# Editing a minibinder against a Terasakiella ArsR-type protein

The starting design is a 66-residue minibinder that lays helices 1 and 3 against its target, an HTH ArsR-type domain-containing protein from Terasakiella. All structures and binding effects here are computed, and would need experiments to confirm them.

Target sequence: MYINIMKYAIETFSALSDPIRLRCLSLLAVEGEVCICEFVYTLEEAQPKISRHMKSLKDAGLVQSRKEAQWMHFRISEHMSSWQEQAVGAAIVAMVDSEQSKEDAKRLKTMKNRPPR

Starting binder: MHPKKKLTGFDRIIAREILAILREALGIKDITLEEIEELFRTMTQEEVIEFLRRVLRAAREKRRAQ

In silico complex, binder last:
Amino acid sequence: MYINIMKYAIETFSALSDPIRLRCLSLLAVEGEVCICEFVYTLEEAQPKISRHMKSLKDAGLVQSRKEAQWMHFRISEHMSSWQEQAVGAAIVAMVDSEQSKEDAKRLKTMKNRPPR
Amino acid sequence: MHPKKKLTGFDRIIAREILAILREALGIKDITLEEIEELFRTMTQEEVIEFLRRVLRAAREKRRAQ
Repeated sequence: MYINIMKYAIETFSALSDPIRLRCLSLLAVEGEVCICEFVYTLEEAQPKISRHMKSLKDAGLVQSRKEAQWMHFRISEHMSSWQEQAVGAAIVAMVDSEQSKEDAKRLKTMKNRPPR
Repeated sequence: MHPKKKLTGFDRIIAREILAILREALGIKDITLEEIEELFRTMTQEEVIEFLRRVLRAAREKRRAQ
């Protein structure tokens, strides 16, 4: 029982402790919803690597996914605990005004043929 | 003008962060969480984030002046 609570906390903070995942969270903050292809384009990382990072965030309960046609879309979870919301909020506050986050948001706006919303 | 949107968990997260900064760092105590959330109902997500950025920059400037 108590071991499971500590494990969830470790998973949450481990999920937040990665530059790729922090960039993904920042993009989700600005865009609301982002698909795998958009992360791949923006971050210039291989699709399997992006998929693994998004699975890590999803398994920690920080993002949720939906499939529409051939696209997998992600958004920040509506079902986080209060302490997880605070952790994600702090991560966004730390990242959102960074040069990296602003560059990523700008690059995504240049993408052609983005999936429909 | 956007029609009023349904607030998301994200909007509530950011509203709480903005409120905390306004009250604790900037000394602005006459605003409520509900007022911030009401503003968000007519804002795009990009506008919400830009509001957070402006508040963060104001807090940093106040710390520097101290």

On helix 1, the binder's F10, I13, I14 and E17 cover target residues including A29, E85, I92 and V93. On helix 3, I49, L52 and L56 meet a nonpolar patch formed by the target's A29, V30, V93 and V96. Around the edges, binder R16 forms a salt bridge with target E85, and binder R57 and R60 do so with target D97.

Each design is made from, and compared with, the best so far, called the incumbent. All edits are to the binder.

## R57K

The predicted effect of R57K on binding is essentially nil. Arginine forms a salt bridge with the target's D97, whereas lysine keeps the charge but finds no stable partner. The binder's R53 also loses its packing against D97. This bridge appears dispensable, perhaps because R60 offers the same aspartate another. The starting design remains the incumbent.

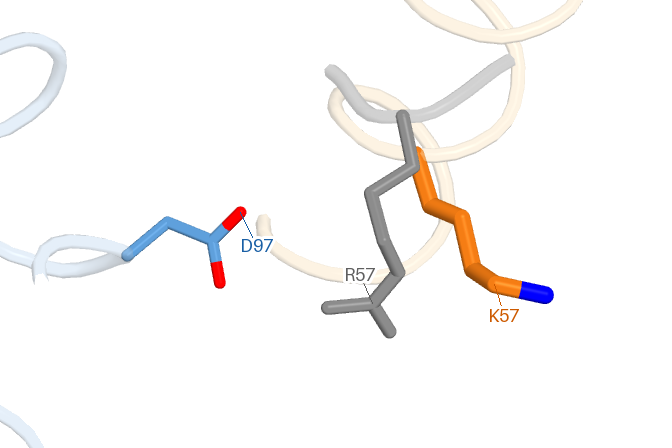
R57K beside target D97, with the old side chain in gray, the new one in orange and the target's residues in blue. The close-ups each come from a single predicted structure, whose polar contacts are dashed; the text goes by what most predictions agree on, which may be fewer bonds.

## L52A

Adding L52A should make binding far weaker. Leucine reaches from helix 3 to the target's V93 and V96, and with alanine the binder cannot be placed reliably. A methyl group is probably too small to fill the space against these valines. Leucine stays.

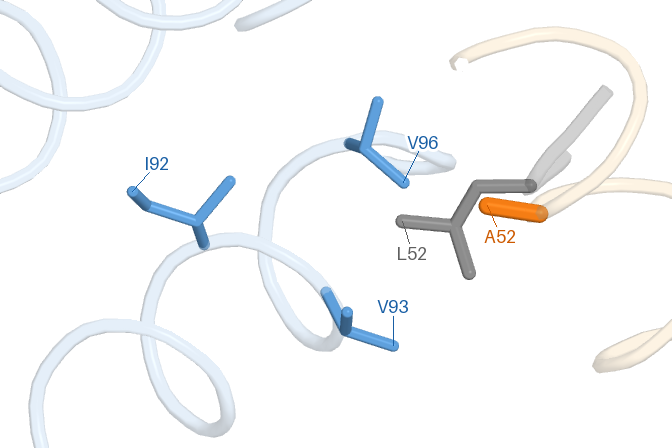
L52A with target I92, V93 and V96.

## I49V

In the I49V variant, predicted recognition of the target is intact. Isoleucine touches the target's A29, V30 and V96, while valine, one carbon smaller, reaches only V30. A branched nonpolar side chain seems sufficient even with less reach. With nothing gained, the incumbent stands.

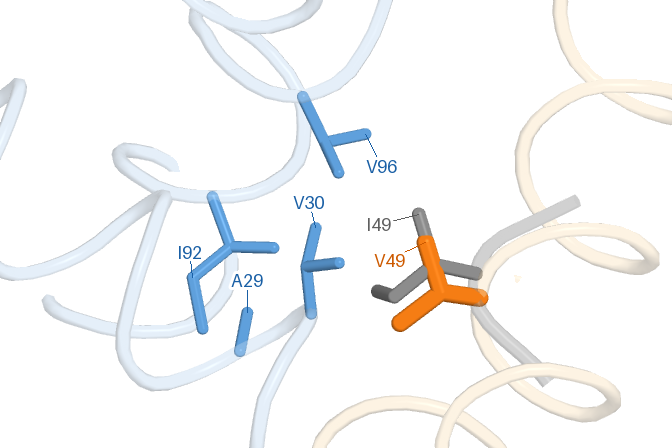
I49V with target A29, V30, I92 and V96.

## I13M

In this binder, I13M boosts predicted binding. Isoleucine rests against the target's E85, and the longer, more flexible methionine extends to V88 and G89 as well. The extra coverage plausibly outweighs the loss of contact between binder F10 and target I92. This design becomes the incumbent.

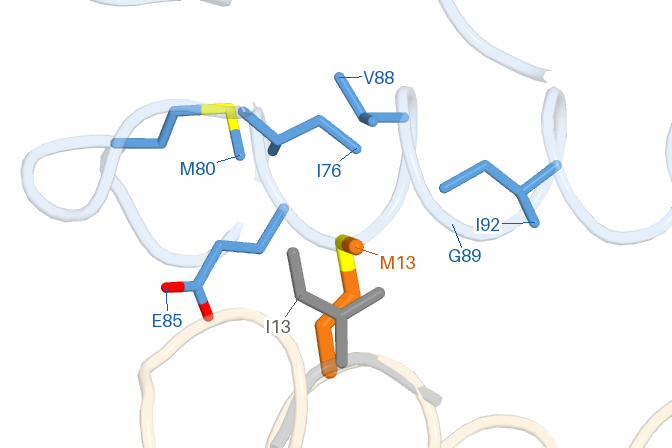
I13M with target I76, M80, E85, V88, G89 and I92.

## R63A

The R63A mutant should bind about as avidly as the incumbent. Position 63 lies near the end of helix 3, where neither arginine nor alanine makes lasting contact with the target, so there is presumably little to lose. The edit is not kept.

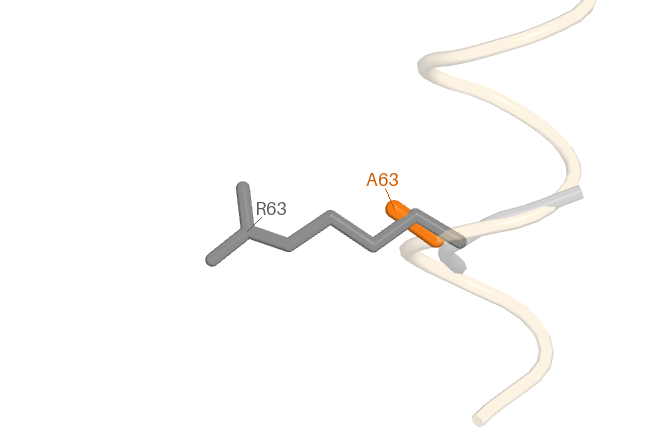
R63A, with no target residue near enough to be shown.

## E17L, I49L and R53L

With E17L, I49L and R53L, the binder likely ranks far below the incumbent. Before the edits, E17 lies against the target's G89 and V93, and I49 against A29, V30 and V96. R53 leans on V96 and D97 and hydrogen-bonds to the V96 backbone. Afterwards, no convincing arrangement of the complex emerges.

Leucine's side chain cannot replace that hydrogen bond, and it branches differently from isoleucine, but the blame cannot be assigned to any one edit. All three are dropped.

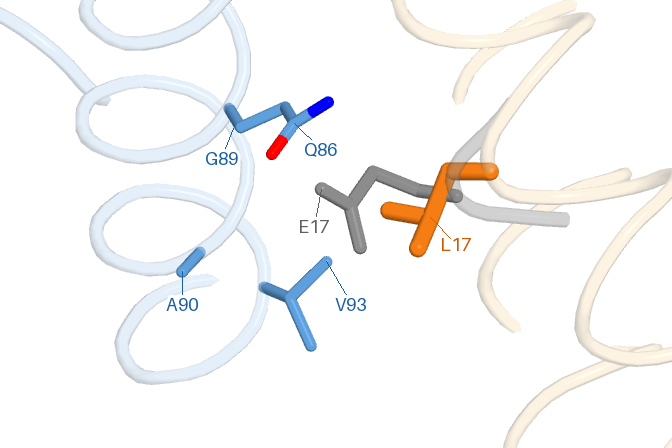
E17L with target Q86, G89, A90 and V93.

## G9T

Relative to the incumbent, G9T is predicted to improve binding. Glycine offers only a backbone hydrogen bond to the target's E78. Threonine keeps it, adds hydrogen bonds to both the backbone and side chain of E78, and nestles against E78 and E85. A small side chain bearing a hydroxyl appears well matched to this acidic edge. The new incumbent carries G9T and I13M.

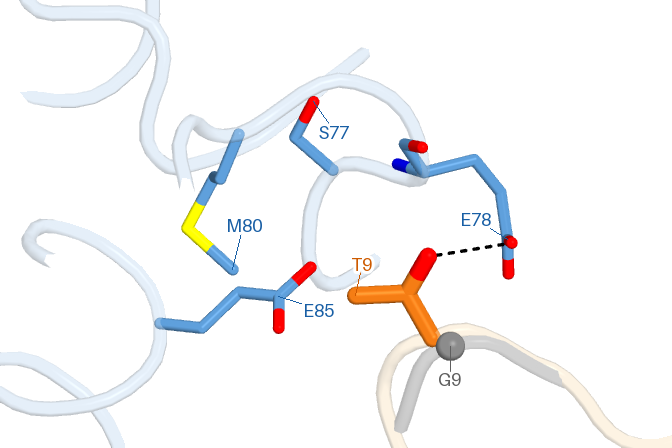
G9T with target S77, E78, M80 and E85.

## L56R

Adding L56R should weaken binding greatly. In the incumbent, leucine only grazes the target's V93 and V96, yet arginine leaves the binder without a dependable placement. A long, charged side chain may be hard to accommodate beside the valines, even with the acidic D97 nearby. The edit is discarded.

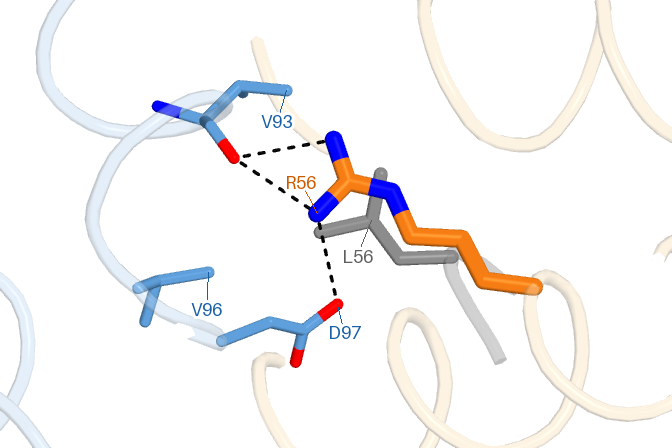
L56R with target V93, V96 and D97.

## F10T

In the F10T variant, predicted recognition of the target is poorer. Phenylalanine touches the target's A29, and threonine touches both A29 and I76. Elsewhere, however, binder T9 loses its hydrogen bond to the backbone of target E78, and binder Q45 loses its bond to the backbone of target L28. The large ring may help seat the binder so that these bonds can form. Phenylalanine stays.

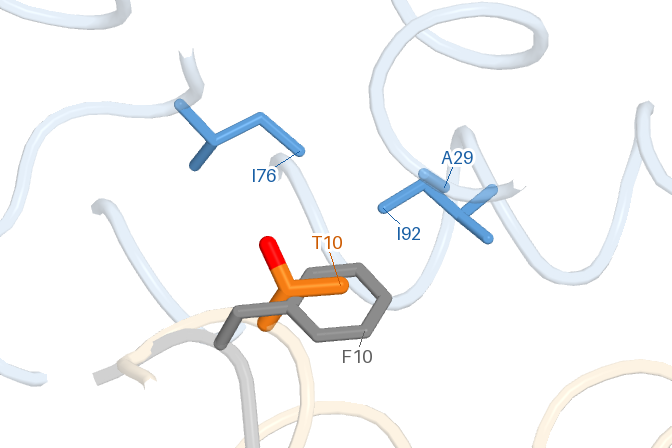
F10T with target A29, I76 and I92.

## F10I

In this binder, F10I reduces predicted binding. Isoleucine also adds the target's I76 to the A29 contact, and binder M13 gains target M80. But binder T9 loses its packing against target E78 and the hydrogen bonds involving either residue's backbone. Both a polar and a nonpolar replacement disturb T9, which suggests that phenylalanine's size or shape matters. The incumbent is unchanged.

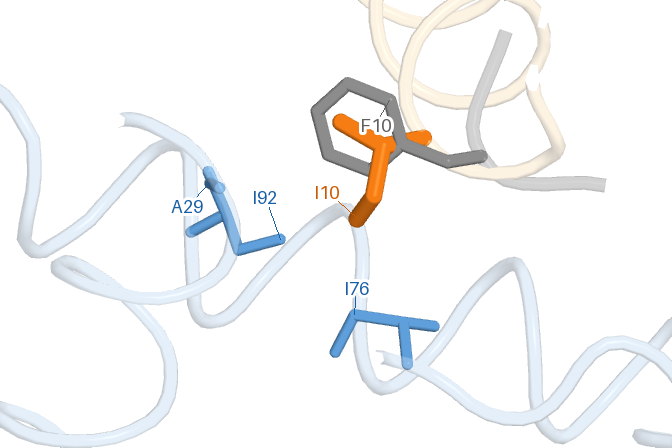
F10I with target A29, I76 and I92.

## I49P

The I49P mutant should bind far less avidly than the incumbent. Isoleucine sits against the target's A29, V30 and V96, while the proline variant yields no trustworthy complex. Since valine is tolerated here, smaller size is unlikely to be the whole cause. Proline lacks the backbone NH that a helix needs and probably distorts helix 3. It is not kept.

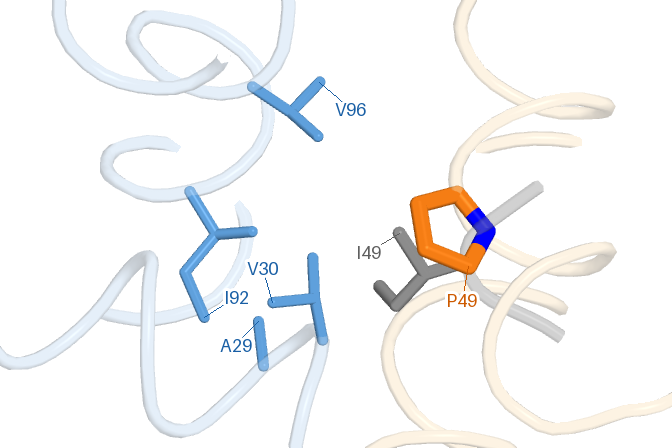
I49P with target A29, V30, I92 and V96.

## I49V with T9 and M13 present

With I49V, the binder likely ranks alongside the incumbent. As before, valine keeps the target's V30 and gives up A29 and V96. The tolerance thus holds after the changes to helix 1, and isoleucine again stays.

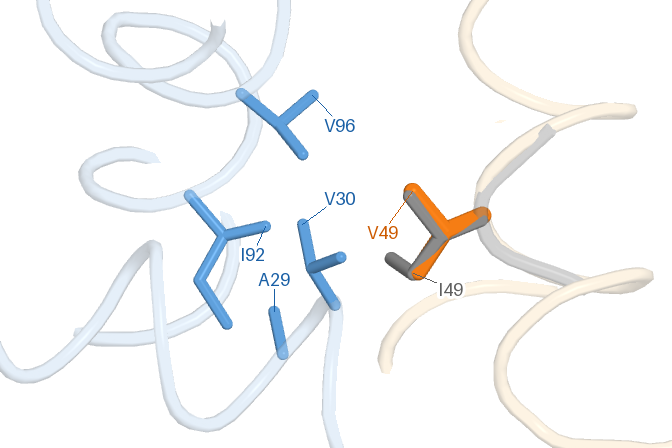
I49V in the updated binder, with target A29, V30, I92 and V96.

## E17Q

What E17Q is expected to do to binding is improve it. Glutamate and glutamine both lie against the target's G89 and V93, so the contacts do not explain the gain. One possibility is that a neutral amide is easier to bury against this uncharged surface than a carboxylate. E17Q joins G9T and I13M in the incumbent.

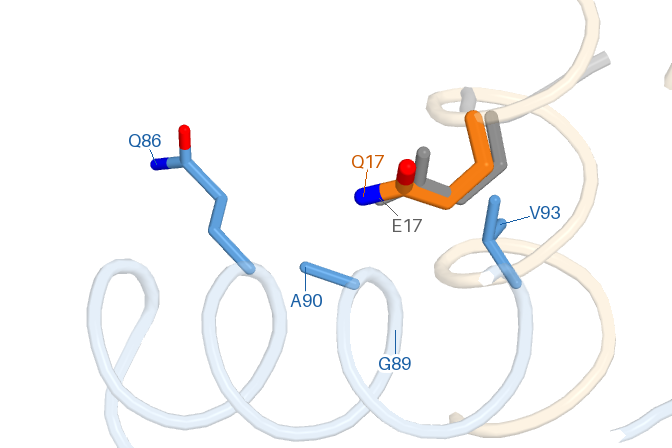
E17Q with target Q86, G89, A90 and V93.

## M13E, R16K and Q17P

Adding M13E, R16K and Q17P should make binding much weaker. In the incumbent, M13 spans the target's I76, E85, V88 and G89, R16 pairs with E85, and Q17 covers G89 and V93. The variant has no well-defined position on the target. Glutamate may repel E85 and proline may bend helix 1, but the edits' effects cannot be separated. None is carried forward.

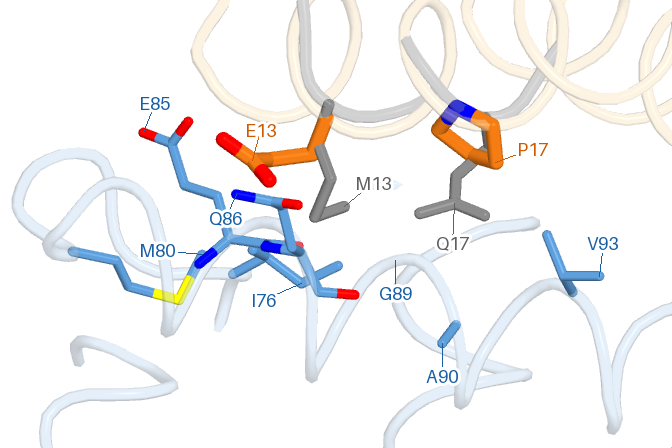
M13E and Q17P, with the variant laid onto the earlier design's pose, near target I76, M80, E85, Q86, G89, A90 and V93.

## M13I, Q45R and L56I

In the variant with M13I, Q45R and L56I, predicted recognition of the target is better. Back as isoleucine, position 13 touches only the target's E85. At 45, glutamine hydrogen-bonds to the backbone of target L28 and A29, while arginine keeps the A29 bond and stretches along E31 and G32. At 56, isoleucine settles against target V93, where leucine only brushes V93, V96 and D97. Binder R57 also gains packing against target D97, and binder L52 loses target V93.

Arginine may suit the acidic E31, although no salt bridge is seen. The gain belongs to the set, and does not show that isoleucine beats methionine at 13. All three edits enter the incumbent.

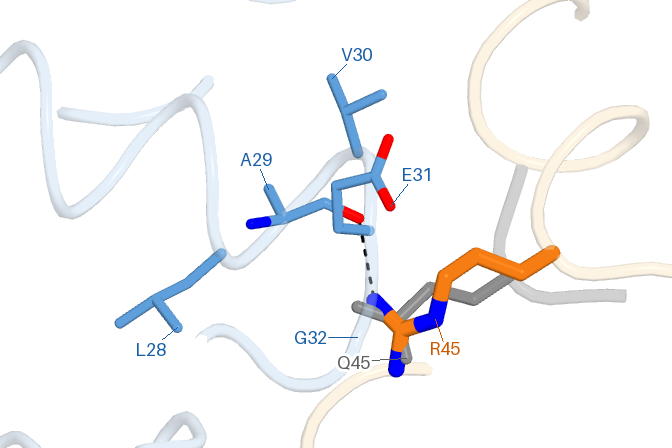
Q45R with target L28, A29, V30, E31 and G32.

## I56M

In this binder, I56M lowers predicted binding. Both side chains touch the target's V93, but their neighbors shift. Binder L52 trades target V96 for V93, and binder F10 loses target I76. At target D97, binder R53 gains a salt bridge while R57 loses its packing. The compact isoleucine may hold the interface in a better register than flexible methionine does, and it stays.

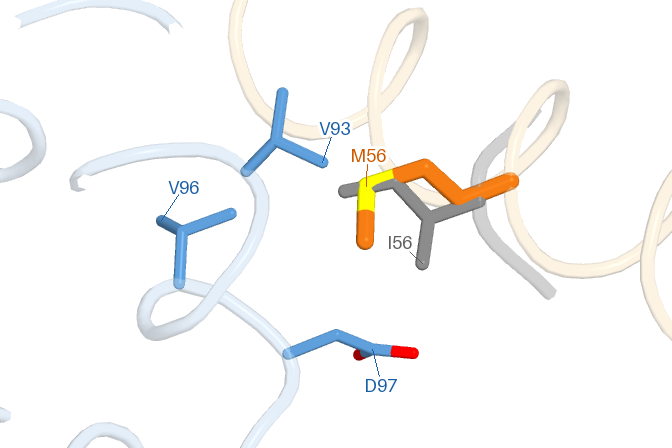
I56M with target V93, V96 and D97.

## The resulting binder

The best design overall differs from the start by G9T, E17Q, Q45R and L56I, with position 13 back at isoleucine. It is predicted to bind far better than the start, and its interface is modelled with confidence.

Final binder: MHPKKKLTTFDRIIARQILAILREALGIKDITLEEIEELFRTMTREEVIEFLRRVIRAAREKRRAQ

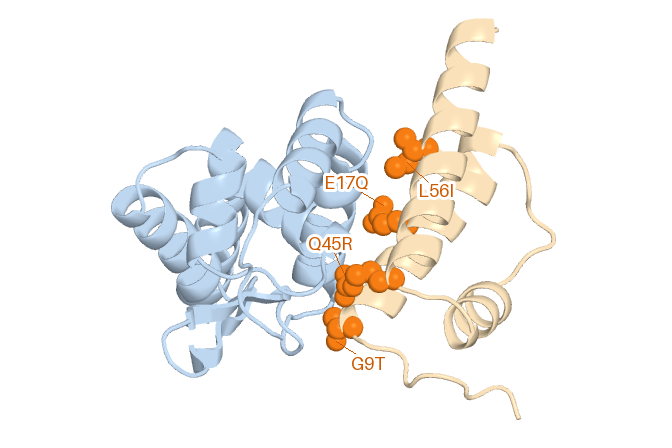
The whole final complex, with the target in pale blue, the binder in pale orange and the side chains that differ from the start as orange spheres.

## What this target wants from a binder

On helix 1, the predictions favor threonine at 9 to hydrogen-bond with the target's E78, and phenylalanine at 10 against A29 and I76. They prefer neutral glutamine to glutamate at 17, over G89 and V93. Position 13 works with methionine or isoleucine, with methionine ahead in the only isolated comparison. I14 covers the target's I92 but is untested.

On helix 3, they favor branched nonpolar side chains against the target's A29, V30, V93 and V96: isoleucine or valine at 49, leucine at 52 and isoleucine at 56. Arginines line the rim, with R45 bonding to the target's A29 backbone, R53 to its V96 backbone, and R57 and R60 pairing with D97. Support for R45 comes only from a combined edit. Lysine is tolerated at 57, and 63 needs no long side chain.

The predictions argue against shrinking binder residues F10 or L52, putting arginine or methionine at 56, and placing proline in an interface helix, most clearly at 49.